# Nanobody design against a DUF3802 domain-containing protein

Target, a DUF3802 domain-containing protein from Gammaproteobacteria: MRQTSVADTLREYLSLLELLDDAYWESGTMEHKDMLYDILSILNQEVAEINKLKRDDHHYPYEVMTEGMRRIVPRLERLDEQREAVILRTQTLTDFRDIVSSVMAILEAQLNP

Starting nanobody, numbered sequentially along the chain: QVKLEESGGGSVQTGGSLRLTCAASGRRVSRLDVGWFRQAPGKEREFVSGIAGRDGSTGYADSVKGRFTISRDNAKNTVDLQMNSLKPEDTAIYYCAARYMPGLATDEDVYYYWGQGTQVTVSS

All structures and binding effects described here are computed, and none has been measured.

## 1. Pro102→His and Tyr112→Leu

In the binder's CDR3, Pro102 rests against target Tyr37 and Asn44, while Tyr112 covers target Leu14, Leu17 and Val47 and hydrogen-bonds to Asn44. Predicted binding is greatly reduced. The mutant has no reliable pose to inspect, though leucine lacks both the reach and the hydroxyl of tyrosine.

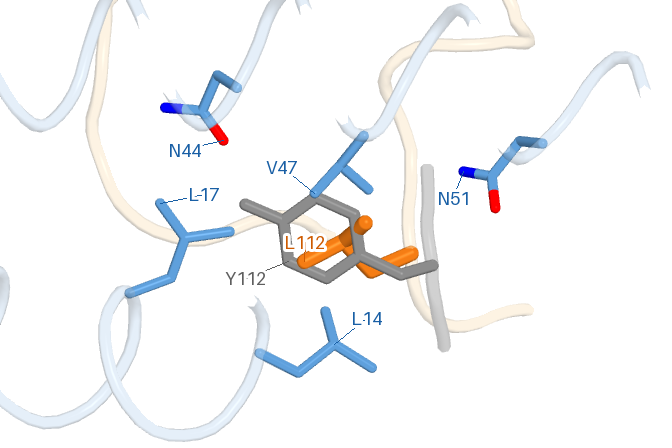
Tyr112→Leu near target Leu14, Leu17, Asn44 and Val47, with the old side chain gray, the new one orange and target residues blue. These views use one predicted model apiece and draw its polar contacts as dashes; the text follows the consensus of the predictions, so the two can differ.

## 2. Val29→Thr and Val110→Asp

Val29 in CDR1 has no stable contact with the target, and Val110 in CDR3 only grazes target Ala48. Predicted binding is improved, and this mutant becomes the parent. Thr29 and Asp110 are just as peripheral, so the contacts do not explain the gain.

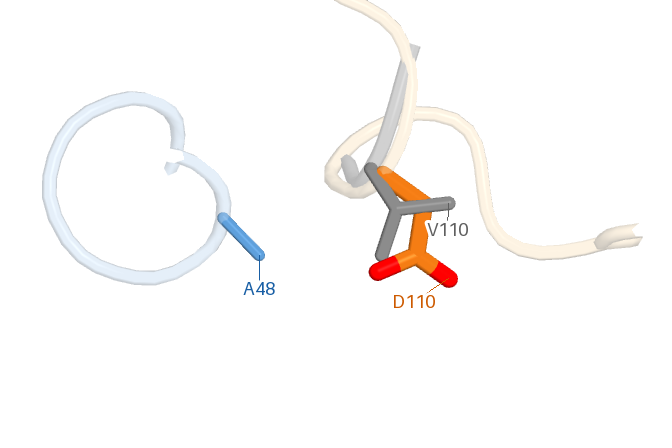
Val110→Asp beside target Ala48.

## 3. Arg31→Tyr and Tyr100→Lys

CDR1's Arg31 forms a salt bridge with target Asp22 and leans on Trp25. CDR3's Tyr100 lies across target Leu17, Glu18 and Asp21, with a backbone hydrogen bond to Asn44. The pair sharply reduces predicted binding. No dependable pose emerges, and losing either the arginine's charge or the ring at 100 could be responsible.

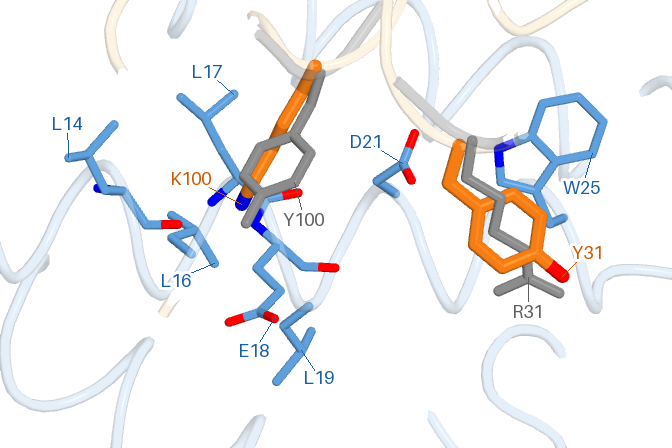
Tyr100→Lys and Arg31→Tyr laid onto the parent's pose, near target Leu17, Glu18, Asp21 and Trp25.

## 4. Gly53→Val and Met101→Asn

Gly53 in CDR2 brushes target Trp25. Met101 in CDR3 nestles among target Asp21, Tyr24, Tyr37 and Leu40, and its backbone bonds to Asn44. Predicted binding is reduced. Val53 now contacts Trp25, but binder Arg54 loses it. Asn101 hydrogen-bonds to Asp21 yet gives up Tyr24 and Leu40, suggesting that a short polar group fills this largely hydrophobic site poorly.

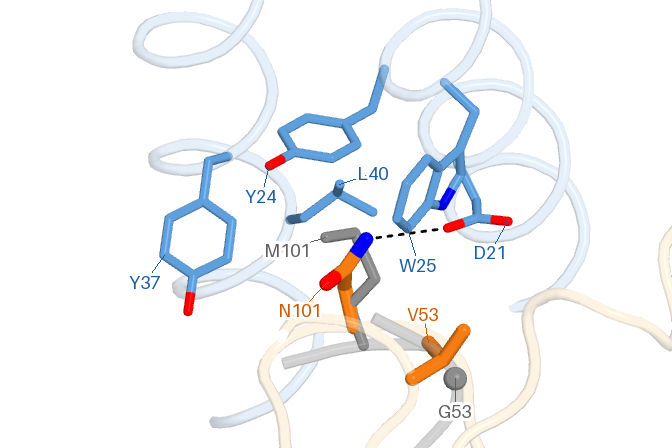
Met101→Asn and Gly53→Val with target Asp21, Tyr24, Trp25, Tyr37 and Leu40.

## 5. Asp109→Asn and Tyr112→Trp

CDR3's Asp109 touches target Lys52 and makes a backbone hydrogen bond to Asn51. Tyr112 joins the target's Leu14, Leu17 and Val47 patch to Asn44. Here predicted binding is reduced. Asn109 keeps the same contacts, whereas Trp112 loses Val47 and the Asn44 hydrogen bond, making it the likelier cause.

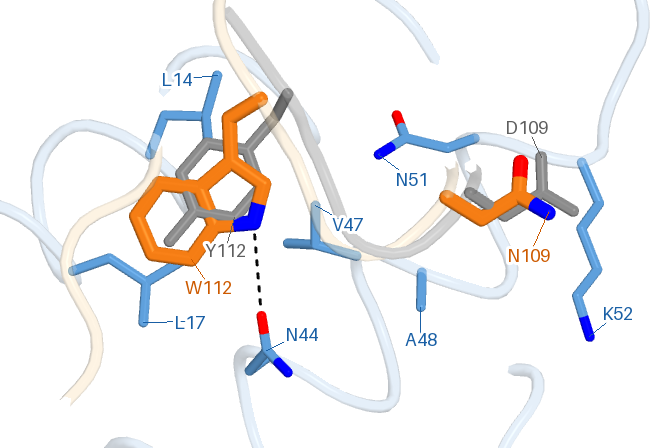
Tyr112→Trp and Asp109→Asn with target Leu14, Leu17, Asn44, Val47, Asn51 and Lys52.

## 6. Ser30→Val and Met101→Trp

Ser30 in CDR1 skims target Trp25, and Met101 fills the space by target Asp21, Tyr24, Tyr37 and Leu40. Predicted binding is greatly reduced. Val30 makes no lasting contact, Trp101 loses Asp21, and binder Pro102 comes off Tyr37. The rigid indole may be too bulky for a site that accommodates flexible methionine.

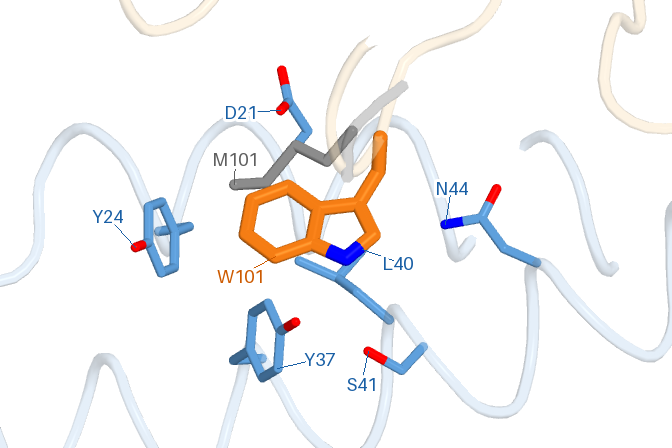
Met101→Trp among target Asp21, Tyr24, Tyr37 and Leu40.

## 7. Gly26→Pro and Tyr111→Asn

CDR1's Gly26 lightly touches target Glu18, while CDR3's Tyr111 bonds to target Asn51 through its backbone. The mutant shows reduced predicted binding. Asn111 keeps that bond and Pro26 loses only a marginal contact, so the cause is unclear. Either substitution might disturb loop shape.

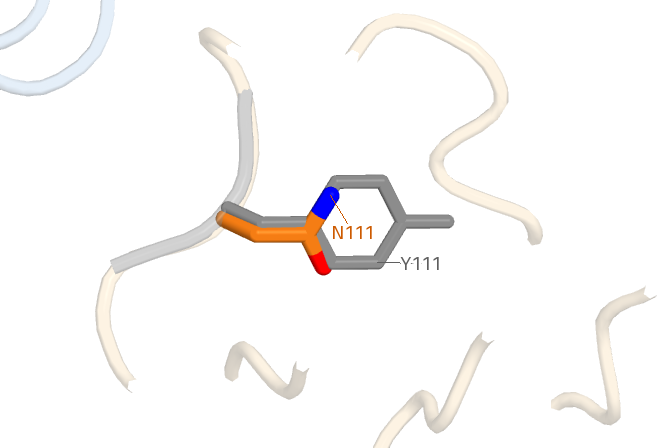
Tyr111→Asn, with no target residue close enough to be drawn.

## 8. Pro102→Met and Tyr112→Met

Pro102 sits against target Tyr37, and Tyr112 engages target Leu14, Leu17, Val47 and Asn44. Predicted binding is reduced. Met102 adds contact with Ser41, but Met112 retains only Leu14, and binder Met101 loses its backbone bond to Asn44. A flexible chain probably cannot cover the patch as the ring does.

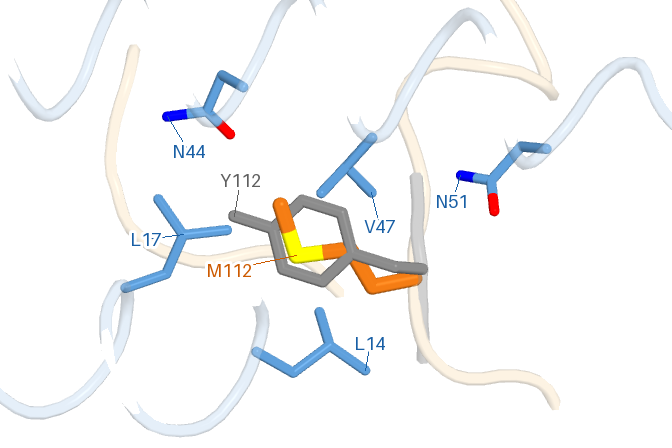
Tyr112→Met near target Leu14, Leu17, Asn44 and Val47.

## 9. Asp109→Ser and Tyr112→Phe

Asp109 meets target Asn51 and Lys52, while Tyr112 combines hydrophobic contact with a hydrogen bond to target Asn44. Together the substitutions reduce predicted binding. Ser109 preserves its contacts, and Phe112 still covers Leu14, Leu17 and Val47 but cannot make the hydrogen bond. This points to the tyrosine hydroxyl, although Ser109 may contribute.

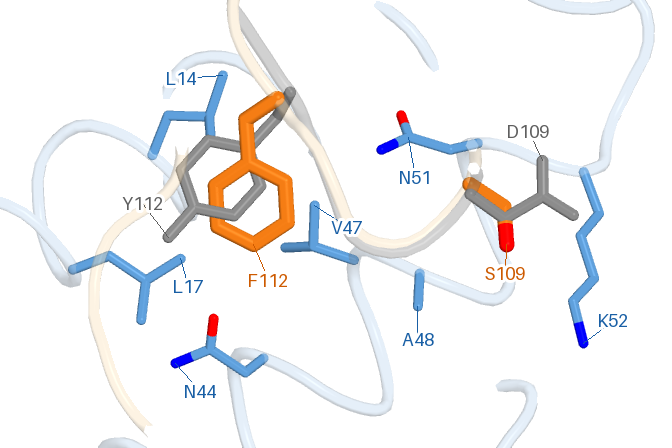
Tyr112→Phe and Asp109→Ser with target Leu14, Leu17, Asn44, Val47, Asn51 and Lys52.

## 10. Pro102→Gln and Tyr113→Met

In CDR3, Pro102 contacts target Tyr37 and Tyr113 contacts target Leu14. Predicted binding is improved, making this the new parent. Gln102 bonds to Tyr37 through its backbone, touches Ser41 and hydrogen-bonds to Asn44, and binder Asp109 settles against Asn51. These gains plausibly outweigh the losses: Met113 leaves Leu14, binder Arg54 leaves Trp25, and Met101 drops its backbone bond to Asn44.

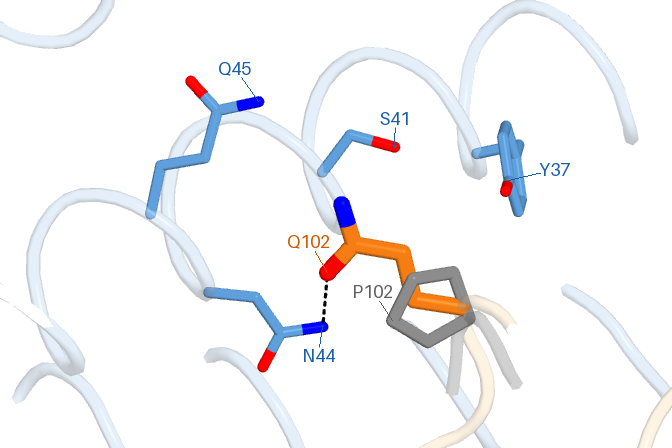
Pro102→Gln beside target Tyr37, Ser41, Asn44 and Gln45.

## 11. Tyr100→Ile and Asp109→Gly

Tyr100 spans target Leu17, Glu18 and Asp21, and Asp109 lies against target Asn51 and Lys52. Predicted binding is greatly reduced. Ile100 loses Leu17 and the backbone bond to Asn44, Gly109 keeps only its backbone bond, and binder Met101 slips off Tyr24 and Tyr37. Smaller side chains at both positions seem to loosen CDR3 as a whole.

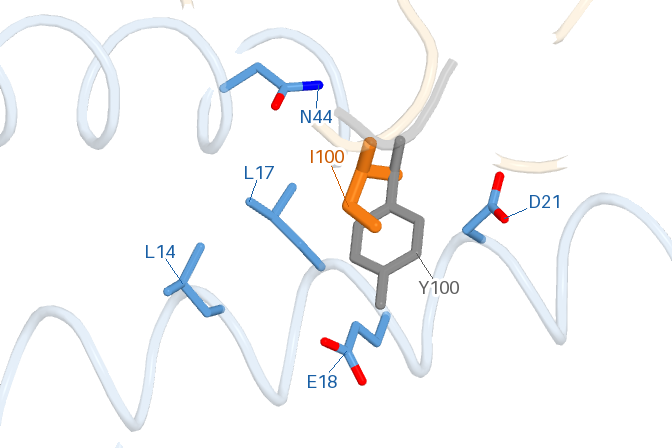
Tyr100→Ile near target Leu17, Glu18, Asp21 and Asn44.

## 12. Arg31→Lys and Tyr112→Thr

Arg31 leans on target Trp25, while Tyr112 reaches target Leu14, Leu17, Val47 and Asn44. The result is a large reduction in predicted binding. The mutant cannot be placed reliably. Threonine has a hydroxyl but is probably too short to stand in for tyrosine, and lysine offers Trp25 no flat guanidinium face.

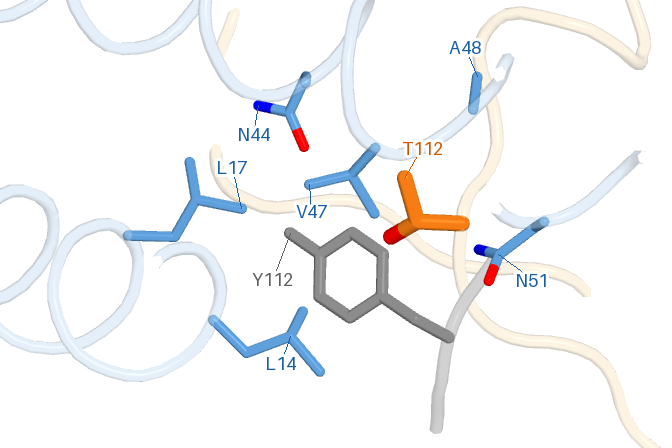
Tyr112→Thr near target Leu14, Leu17, Asn44 and Val47.

## 13. Tyr100→His and Tyr111→Phe

Tyr100 covers target Leu17, Glu18 and Asp21, and Tyr111's backbone bonds to target Asn51. Predicted binding is sharply reduced. The pose is too uncertain to interpret, but Phe111 is the milder change, so the smaller, more polar ring of His100 is the stronger suspect.

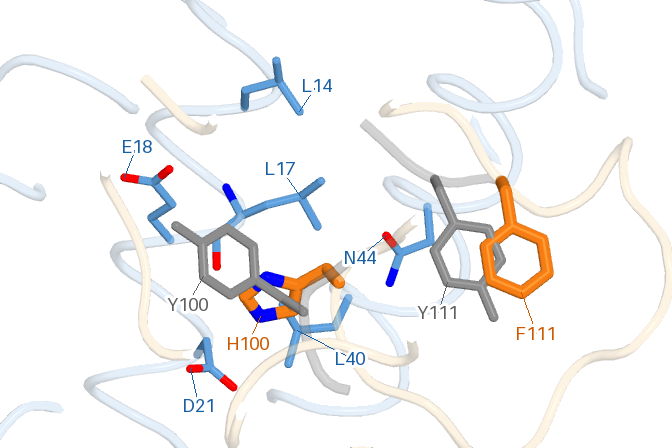
Tyr100→His and Tyr111→Phe with target Leu17, Glu18, Asp21 and Asn44.

## 14. Tyr100→Val and Asp109→Glu

Tyr100 contacts target Leu17, Glu18, Asp21 and Asn44, and Asp109 contacts target Asn51 and Lys52. This mutant has greatly reduced predicted binding. Glu109 retains its contacts, but Val100 loses Glu18 and the Asn44 bond, and binder Tyr111 releases Asn51. Valine is likely too small to replace the ring.

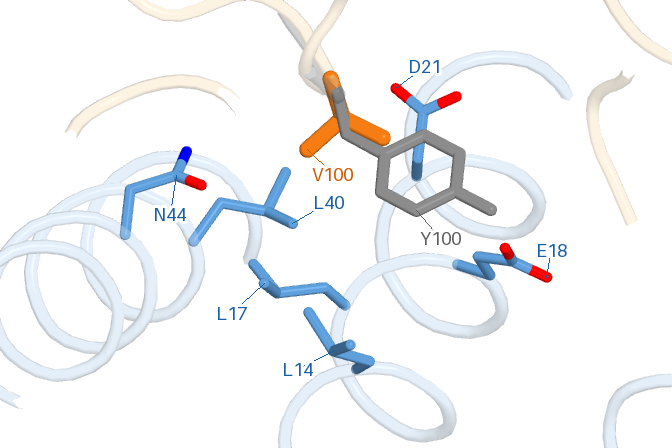
Tyr100→Val near target Leu17, Glu18, Asp21 and Asn44.

## 15. Gln102→Lys and Tyr111→Ser

Gln102 hydrogen-bonds to target Tyr37 and Asn44 and touches Ser41, while Tyr111 has its backbone bond to target Asn51. Predicted binding is greatly reduced. No credible pose remains. Lysine may sit poorly among these uncharged residues, or the loop may need a large side chain at 111.

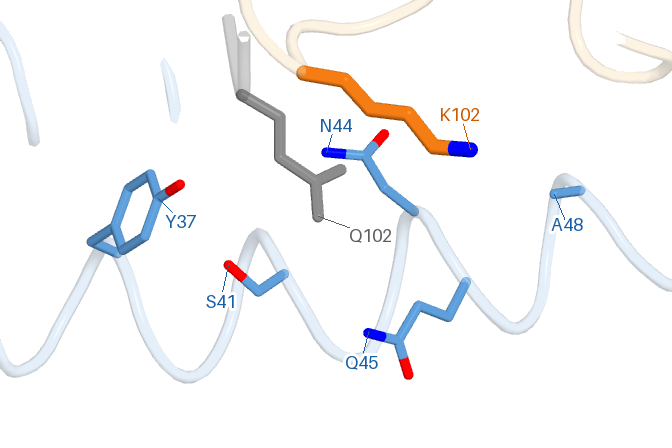
Gln102→Lys near target Tyr37, Ser41, Asn44 and Gln45.

## 16. Arg31→Met and Tyr100→Arg

Arg31 rests on target Trp25, and Tyr100 stretches over target Leu17, Glu18 and Asp21. The pair greatly reduces predicted binding. Met31 keeps Trp25. Arg100 forms a salt bridge with Asp21 but loses Leu17, Glu18 and the Asn44 bond. Binder Arg27 loses its own bridge to Asp21 and Met101 leaves Tyr37, while Arg28 gains a bridge to Asp22. Charge pairing apparently does not make up for the ring's fit.

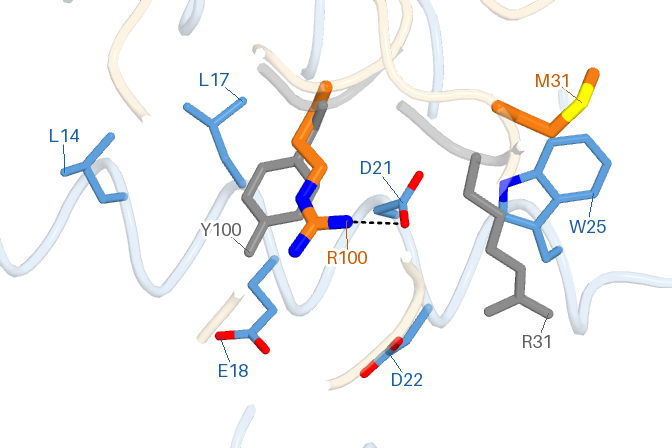
Tyr100→Arg and Arg31→Met with target Leu17, Glu18, Asp21, Asp22 and Trp25.

## 17. Val34→Met and Asp109→Val

CDR1's Val34 makes no persistent target contact, and Asp109 sits against target Asn51 and Lys52. Predicted binding is improved, and the mutant becomes the parent. Val109 keeps the same contacts, Met34 stays off the interface, and binder Gln102 lies less snugly against Asn44, so the contacts offer no clear explanation. Valine may suit the aliphatic part of Lys52, or Met34 may act within the nanobody.

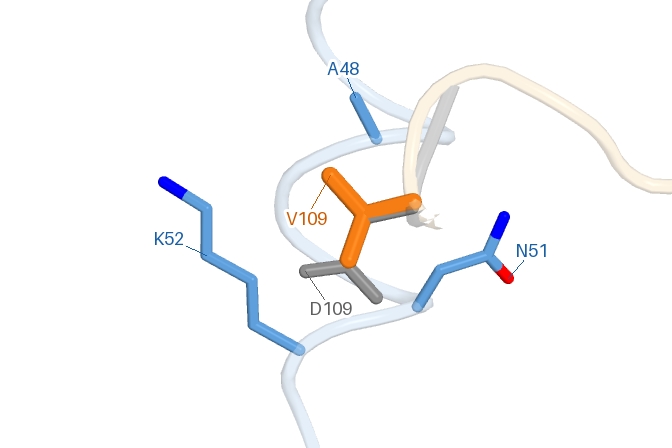
Asp109→Val beside target Ala48, Asn51 and Lys52.

## 18. Arg54→Thr and Tyr112→Trp

Arg54 in CDR2 lies against target Tyr37, while Tyr112 covers target Leu14, Leu17 and Val47 and bonds to Asn44. Predicted binding is greatly reduced. Thr54 loses the target, and Trp112 covers the patch without the hydrogen bond. Binder Tyr100 also loses its bond to Asn44. New salt bridges from binder Arg31 to Asp21 and Asp22 do not appear to compensate.

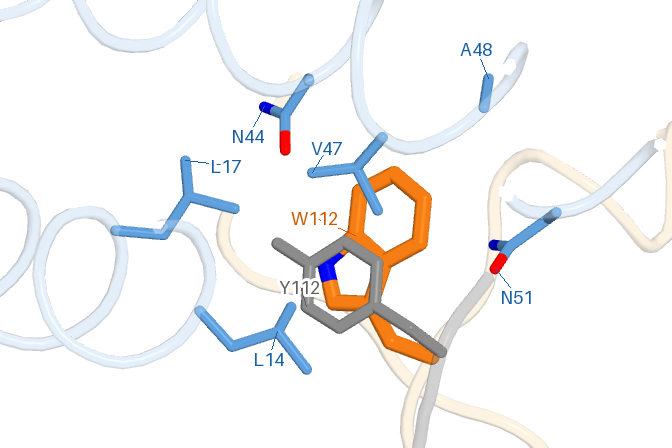
Tyr112→Trp near target Leu14, Leu17, Asn44 and Val47.

## The final design

Mutant 17 is the best design, carrying Val29→Thr, Val34→Met, Pro102→Gln, Asp109→Val, Val110→Asp and Tyr113→Met. Its predicted binding is greatly improved over the start, and its interface is modelled with confidence.

Final sequence: QVKLEESGGGSVQTGGSLRLTCAASGRRTSRLDMGWFRQAPGKEREFVSGIAGRDGSTGYADSVKGRFTISRDNAKNTVDLQMNSLKPEDTAIYYCAARYMQGLATDEVDYYMWGQGTQVTVSS

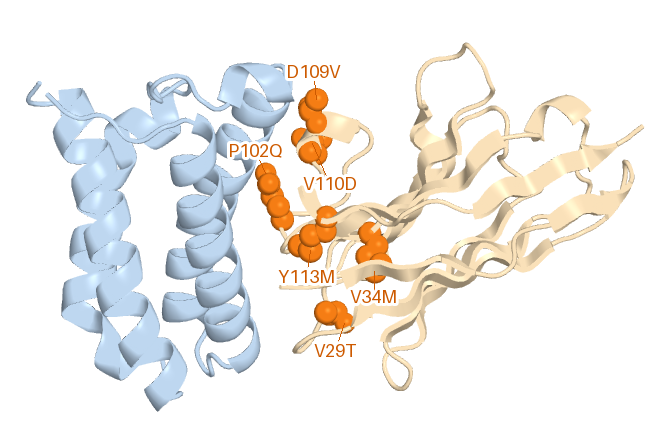
The final complex, with the target pale blue, the binder pale orange and side chains that differ from the start as orange spheres.

## What this target wants from a binder

The predictions favor a CDR3 laid across the target's helices, although every substitution was paired, so individual preferences are inferred. Binder positions 100 and 112 favor tyrosine, as every mutant replacing either has reduced predicted binding. Tyr100 covers target Leu17, Glu18 and Asp21. Tyr112 supplies a ring for target Leu14, Leu17 and Val47 and a hydroxyl for Asn44.

Binder position 101 favors a flexible hydrophobic chain, methionine, against target Tyr24, Trp25 and Tyr37. Position 102 suits glutamine, a neutral hydrogen-bonding partner for target Asn44. Positions 109 and 111 hold target Asn51 through their backbones, with valine and tyrosine the preferred residues. Binder Arg31 and Arg54 flank the site on target Trp25 and Tyr37.

The predictions argue against smaller or positively charged residues at 100, losing the tyrosine ring or hydroxyl at 112, short polar or bulky aromatic residues at 101, and trading close fit for salt bridges to the target's acidic residues. Binder Arg28 also ends up near target Arg89, a potential repulsion that remains untested.